Designing a minibinder for a Uma2 family endonuclease

The surface this binder covers lies near the N-terminus of a Uma2 family endonuclease from a Burkholderiales bacterium. It spans a short helix, neighbouring loops and strands, and mixes nonpolar side chains with charged ones. A 63-residue minibinder meets it mainly through its first and third helices.

Target sequence: MGAEGELERFRWTVTDYHRMVEVGLLDADARVELIDGEIVRMAPIGLLHADCVNRIGVRLARAVGDDAYLSFGNPVRLSQYDEPQPDLMLLAPRSSGYSQHAPGPEDVLLAIEVSDSTLRTDLRIKVPLYARTGVAEVWVIDVENERLLAFDQLEASTYVRQREAKAGTALSPHRLPTLSIAVADIFNWRGG

Starting binder: MSNEEKKEVIYEAVNQLMKSIKNEEDREELLRQAKEVLDLIESGGSKEEIFEAFMRIHRFIRR

Computed backbone of the complex, before any changes:
């Protein structure tokens, strides 16, 4: 007995997605992500986006020490249908790193998305993706409005807390309370 | 990687996508776009041409 009247949406698995790369249909360097089984193009990297990622990355690298493993622009498998590429991640520390076993959602202490012209998509698609796959906290860096939107406190696959921070304040990830990021430092190109 | 391996992935992609598409015009368009990818592979199209053509097939996932 089939489920007549209900369309089963096709979804690429991560296995399918990796096979496409292996055979050369997707370039290994292609700027794509797998989101809910759909191969999605990443937005082009503009100068402000790149500078913002670099500013955050340098500060995180100096501040995290051994409390987290910093990952730059690498994909992360969050489910059999989801492999996004966050701009930055802080992963749970491992003494041998992640060379033997790839990180899963439980390893992601913080995912960071820098939104330059992509804010609506990041809020409508990527934040819910991180929530439903169990990522503890997401920061969305809104380049145009020079603010940080932090999403945490997962309940039933939804972030129930959202905070906004602007220049003049600092914010810490929930799982790394001693790591403080001054929001002005993220947007210093305007702080003249 | 061989042209036959690329074509096998495309055949499988089309087969899986056809399961989710009810509209006959969309199914015919999917087949036309799949043929474009296959023709590019056979004719030695560039990696960029093949990638762009392959990404057009993906548009049918969420209709």
């Amino acid at each position: 007995m089939g489920a007549e009247g209900e369309l089963e949406r096709f979804r690429w698995t991560v296995t399918d997605y990796h096979r496409m790369v292996e055979v050369g249909l997707l370039d290994a360097d292609a700027r794509v992500e797998l989101i809910d089984g759909e191969i999605v193009r990443m937005a082009p990297i503009g100068l402000l986006h790149a500078d913002c990622v670099n500013r955050i990355g340098v500060r995180l690298a100096r501040a995290v020490g051994d409390d987290a493993y910093l990952s730059f622009g690498n994909p992360v498998r969050l489910s059999q249908y989801d492999e996004p590429q966050p701009d930055l991640m802080l992963l749970a520390p491992r003494s041998s790193g992640y060379s033997q076993h790839a990180p899963g959602p439980e390893d992601v202490l913080l995912a960071i998305e820098v939104s330059d012209s992509t804010l609506r998509t990041d809020l409508r698609i990527k934040v819910p993706l991180y929530a439903r796959t169990g990522v503890a906290e997401v920061w969305v860096i809104d380049v145009e409005n020079e603010r940080l939107l932090a999403f945490d406190q997962l309940e039933a696959s939804t972030y129930v807390r959202q905070r906004e921070a602007k220049a003049g304040t600092a914010l810490s990830p929930h799982r790394l309370p001693t790591l403080s990021i001054a929001v002005a430092d993220i947007f210093n190109w305007r702080g003249g | 990687m061989s042209n036959e391996e690329k074509k096998e992935v495309i055949y499988e992609a089309v087969n899986q996508l056809m399961k989710s598409i009810k509209n006959e015009e969309d199914r015919e368009e999917l087949l036309r776009q799949a043929k474009e990818v296959l023709d590019l592979i056979e004719s030695g199209g560039s990696k960029e041409e093949i990638f762009e053509a392959f990404m057009r097939i993906h548009r049918f996932i969420r209709r």

Every structure and binding effect here is a computational prediction, with no experimental measurement behind it. Each step makes one or more swaps in the working design, the best binder so far, and is compared with it.

1. What happens when the binder's first helix swaps K to M at position 6? Result: The modelled interface improves, and M6 is carried forward. Lysine lies against target G24 and L25; methionine keeps both and adds V23. An uncharged, flexible chain probably suits this greasy patch better than one ending in a charge.

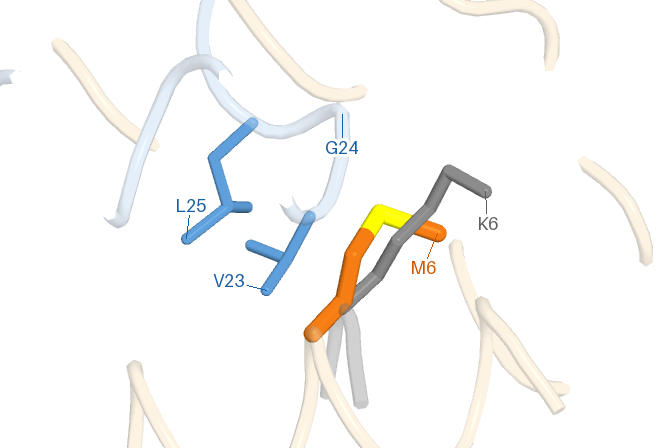
K to M at position 6 beside target V23, G24 and L25, with the old side chain gray, the new one orange and target residues blue. Here and below, any dashes link polar atoms that lie close in one sampled model; the description keeps to bonds found in a majority of the models.

2. How does M to E at position 6 fare, together with I to Q at position 21? Result: The design is less likely to bind, by the model, and both swaps are dropped. Glutamate only grazes target V23, G24 and L25, where methionine sits snugly. Q21, in a loop, gains just a glancing contact with target L7. A carboxylate on a nonpolar patch is a plausible cause, though the swaps are not separated.

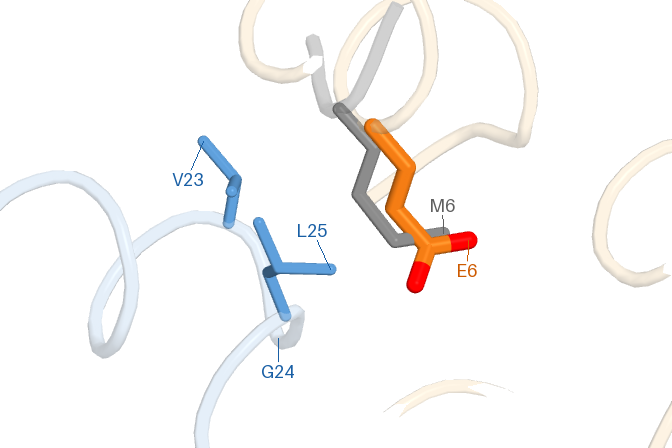
M to E at position 6, with target V23, G24 and L25.

3. What about F to L at position 54, in the third helix? Result: The modelled interface deteriorates sharply, so F54 stays. Phenylalanine rests on target M20 and L25, while the leucine version has no reliable placement on the target. Leucine is also hydrophobic, which suggests that the ring's size or flat shape matters.

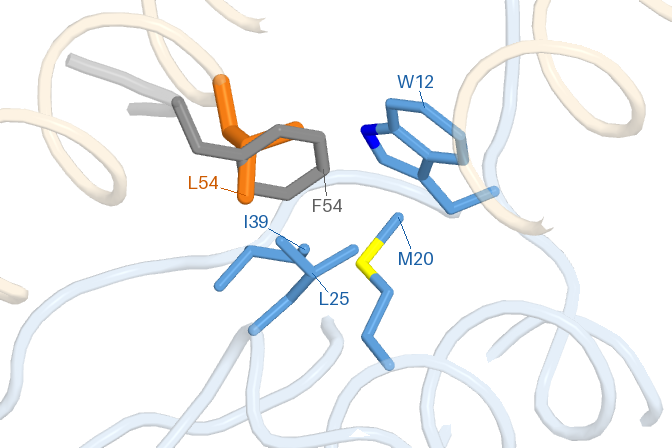
F to L at position 54, with target W12, M20, L25 and I39.

4. And F to I at position 54? Result: Again the design is far less likely to bind, by the model, and the swap is discarded. No dependable pose emerges. Isoleucine branches differently from leucine but is the same size, and presumably neither fills the ring's space beside target M20 and L25.

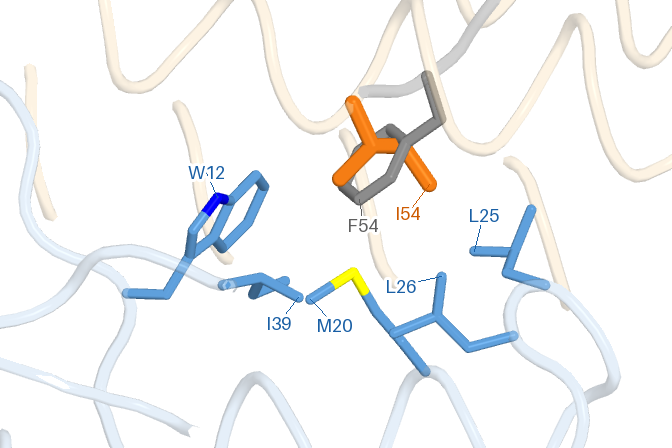
F to I at position 54, with target W12, M20, L25, L26 and I39.

5. What follows from Q to R at position 16 and L to I at position 17, both in the first helix? Result: The modelled interface improves, and both enter the working design. Each keeps its contact with target F10. Binder R16 adds a salt bridge to target D16, and I17 also reaches target W12. Either the charge pairing or the wider nonpolar contact could be responsible.

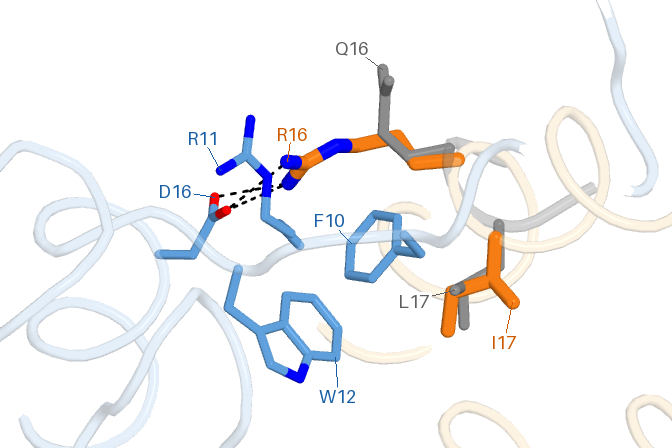
Q to R at position 16 and L to I at position 17, with target F10, W12 and D16.

6. At the binder's two ends, what comes of M to P at position 1 and R to F at position 62? Result: This version is more likely to bind, by the model, and both swaps are kept. P1 gives up methionine's contact with target V23. R62 lies against target R9, a like charge, whereas F62 settles among target F10, W12, G37 and E38. Binder H58 also gains contact with target E38 and a hydrogen bond to the backbone of target I39. Placing a ring among aromatic neighbours is the likelier explanation, but it is not tested alone.

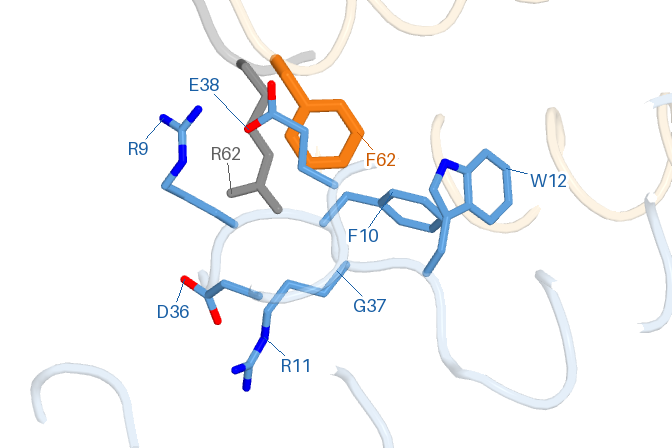
R to F at position 62, with target R9, F10, W12, G37 and E38.

7. Suppose we combine E to D at position 5, M to F at position 6, V to T at position 9 and F to M at position 51? Result: The modelled interface deteriorates greatly, and none is retained. D5 and F6 touch the same target residues as their predecessors. T9 keeps target V23 but loses R19, and M51 keeps target L26 while trading R41 for A30. These modest shifts do not readily explain so large a drop.

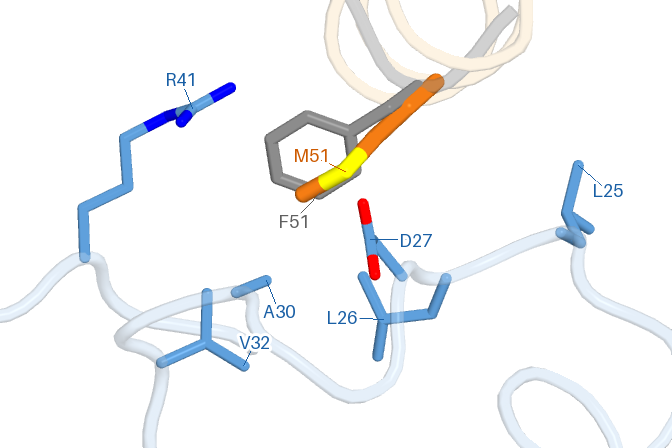
F to M at position 51, with target L26, A30, V32 and R41.

8. How does the third helix take H to R at position 58? Result: By the model, binding becomes much less likely, so H58 remains. Histidine hydrogen-bonds to target W12 and the I39 backbone while nestling against E38 and I39. Arginine replaces all this with a salt bridge to target E38, and binder F62 loses target F10, W12 and G37. The long, charged chain seems to fit poorly and disturb its neighbour.

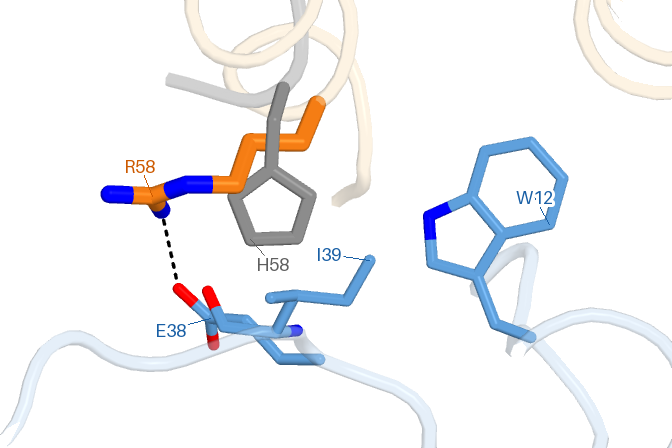
H to R at position 58, with target W12, E38 and I39.

9. What about V to P at position 9, A to M at position 13, F to L at position 54 and M to L at position 55? Result: The modelled interface deteriorates severely, and all are dropped. The model cannot place this binder with confidence. L54 already has that effect alone, so the other swaps cannot be judged. Proline may strain the first helix, methionine may crowd target W12, and L55 may not match methionine's reach to target I39 and R41.

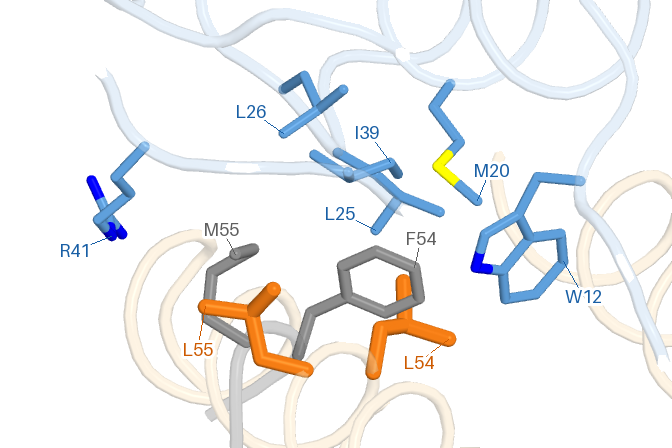
F to L at position 54 and M to L at position 55, with target W12, M20, L26, I39 and R41.

10. What do E to L at position 5 and R to A at position 16 do? Result: The modelled interface is about as good as before, and the working design stands. L5 still meets target V23, and A16 still meets target F10. The bridge to target D16 disappears and binder M6 loses target G24, while binder E12 pairs with target R19. The bridge to D16 therefore looks dispensable, or replaceable.

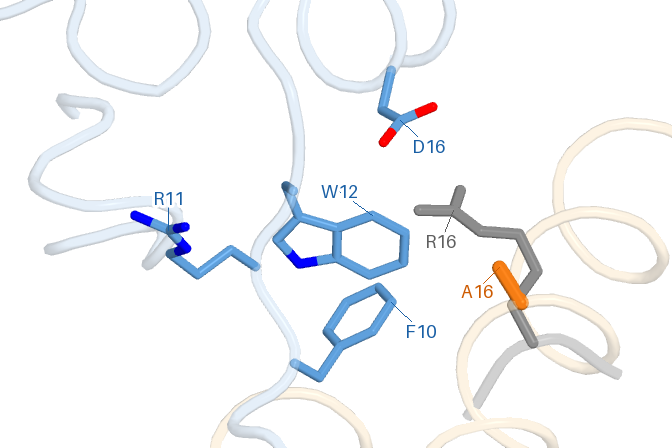
R to A at position 16, with target F10, W12 and D16.

11. Near the binder's N-terminus, what is the effect of S to A at position 2? Result: Predicted binding hardly changes, and S2 stays. Both residues merely brush target V23, so the hydroxyl appears to contribute little.

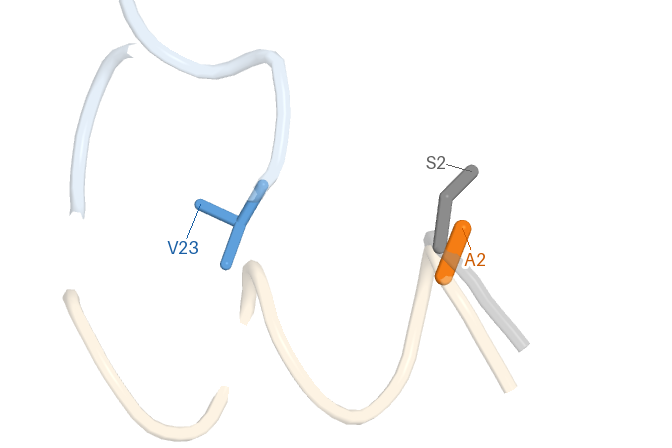
S to A at position 2, with target V23.

12. And S to T at position 2? Result: The modelled interface again holds level, and the swap is not adopted. Threonine loses even the faint contact with target V23, consistent with a position on the fringe of the site.

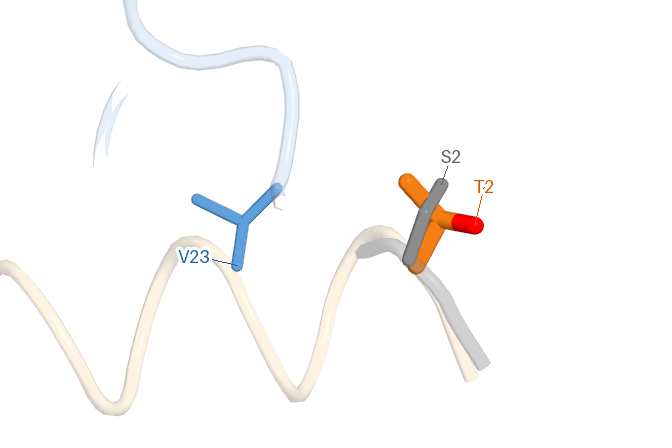
S to T at position 2, with target V23.

13. How do V to T at position 9 and H to Q at position 58 fare together? Result: The design is about as likely to bind, by the model, and neither is kept. T9 touches target V23 but not R19. Q58 loses the hydrogen bond to target W12, yet preserves contact with E38 and I39 and the bond to the I39 backbone. A neutral amide seems able to do much of histidine's job.

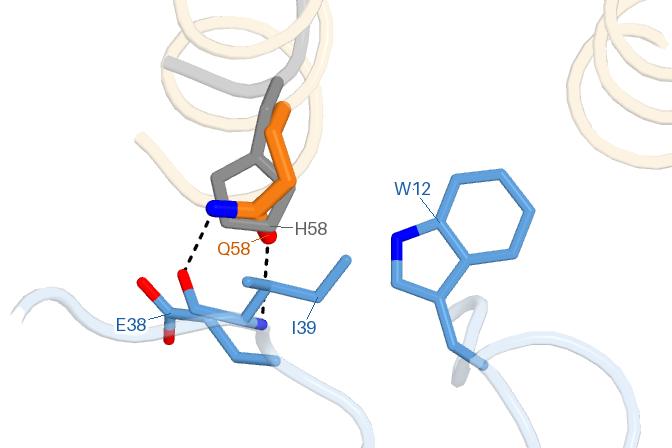
H to Q at position 58, with target W12, E38 and I39.

14. What happens with I to L at position 17, E to Y at position 52, F to L at position 54 and F to Y at position 62? Result: The modelled interface deteriorates markedly, and the set is discarded. The binder shifts on the target. L17 loses target W12, Y52 loses the salt bridge to target R41, and L54 loses target L26. Y62 leaves the target's aromatic patch for R9, and binder H58 loses its backbone hydrogen bond. New salt bridges to target R19 and R41 do not compensate. With L54 present, the drop need not come from either tyrosine.

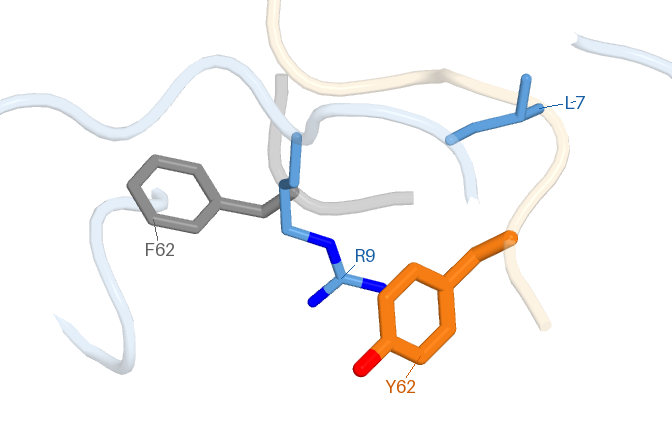
F to Y at position 62, with target L7 and R9 and the old binder laid onto the new pose.

15. Consider P to Y at position 1, F to H at position 51, H to N at position 58 and I to G at position 61: what changes? Result: The modelled interface is roughly unchanged overall, and the working design stands. Y1 gains target E22 and V23. H51 keeps target L26 and loses R41, but adds A30 and a hydrogen bond to the D27 backbone. N58 retains both of histidine's hydrogen bonds, while G61 scarcely reaches target F10, which isoleucine rests on. Gains and losses may cancel.

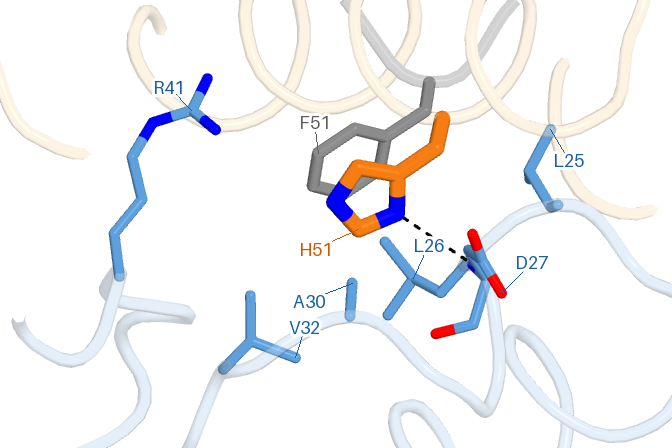
F to H at position 51, with target L26, D27, A30 and R41.

16. What comes of N to A at position 15, E to K at position 48, I to V at position 57 and F to V at position 60? Result: The design is more likely to bind, by the model, and all four are carried forward. None of these positions steadily touches the target, before or after. Elsewhere, binder E8 and E12 form salt bridges with target R19, and binder F54 loses target W12. The effect is presumably indirect, perhaps through how the helices settle, and no single swap can be credited.

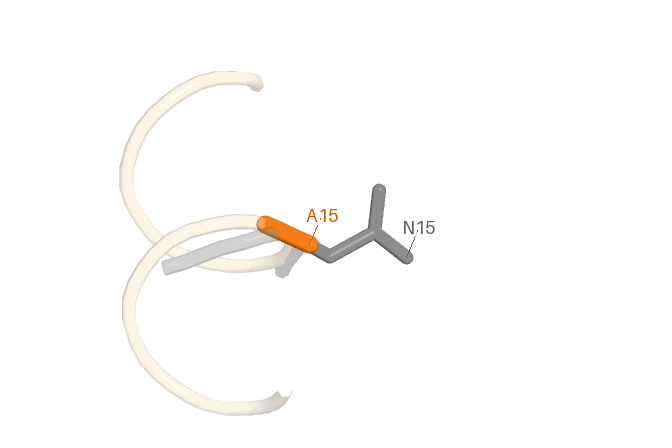
N to A at position 15, with no target residue close enough to be drawn.

17. How about I to T at position 17 with F to W at position 51? Result: The model sees little difference in the likelihood of binding, so neither is adopted. T17 keeps target F10 but loses W12. W51 covers target L26, A30 and V32 as phenylalanine does, exchanging R41 for D27, while binder F54 loses target L26. Position 51 apparently has room for a larger ring.

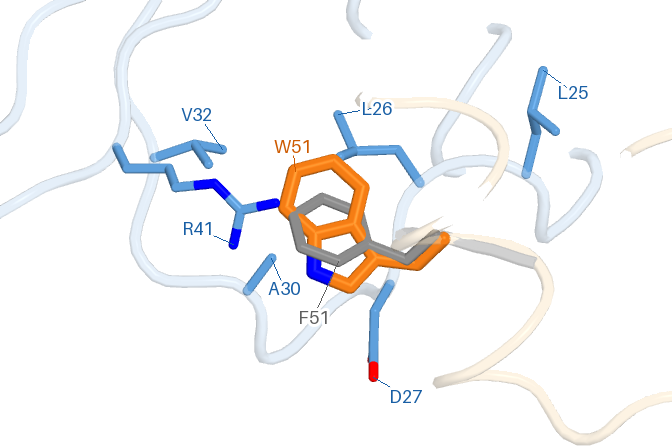
F to W at position 51, with target L26, D27, A30, V32 and R41.

18. What is the effect of K to Y at position 19 with F to L at position 54? Result: The modelled interface deteriorates, and both are dropped. Binder position 19 makes no lasting target contact with either residue. F54 spans target M20, L25 and L26, whereas L54 reaches only L25, and binder K47 loses its salt bridge to target D27. As in steps 3 and 4, the missing ring is the probable cause.

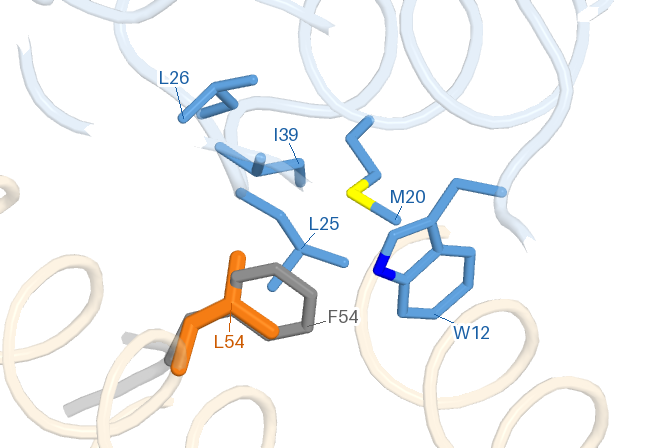
F to L at position 54, with target W12, M20, L25, L26 and I39.

The best design is the one from step 16, which also carries the swaps of steps 1, 5 and 6. By the model, it is far more likely to bind than the starting binder, and its interface is predicted with confidence.

Final binder: PSNEEMKEVIYEAVARIMKSIKNEEDREELLRQAKEVLDLIESGGSKKEIFEAFMRVHRVIFR

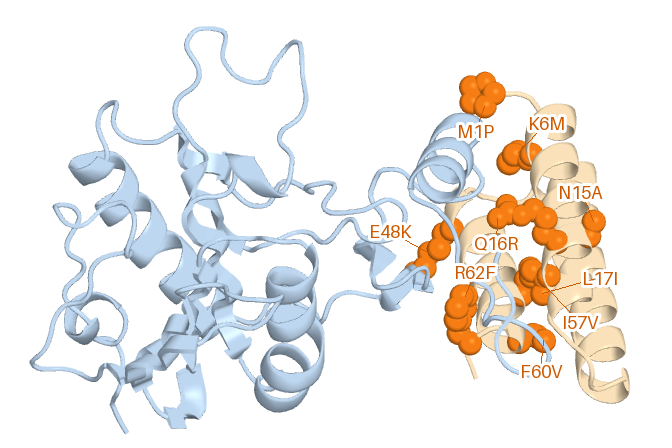
The whole final complex, with the target pale blue, the binder pale orange and side chains that differ from the start as orange spheres.

What does this target want from a binder? The predictions most clearly favor phenylalanine at binder position 54, over target M20, L25 and L26; every design with leucine or isoleucine there fares worse. They favor methionine over lysine at position 6, beside target V23 and G24. At position 58, they favor a compact polar side chain that hydrogen-bonds to the target I39 backbone: histidine serves, and glutamine and asparagine appear tolerated.

With less certainty, because these swaps come in groups, the predictions favor phenylalanine at position 62 and isoleucine at position 17, both against target F10 and W12. Position 51 appears to accept several kinds of ring near target L26 and A30. Binder E8 and E12 pair with target R19, binder R16 with target D16, binder K47 with target D27 and binder E52 with target R41, though none of these bridges is shown to be essential. The predictions argue against shrinking the side chain at 54, placing a charge at 6, or using arginine at 58, where a new salt bridge does not make up for the lost fit.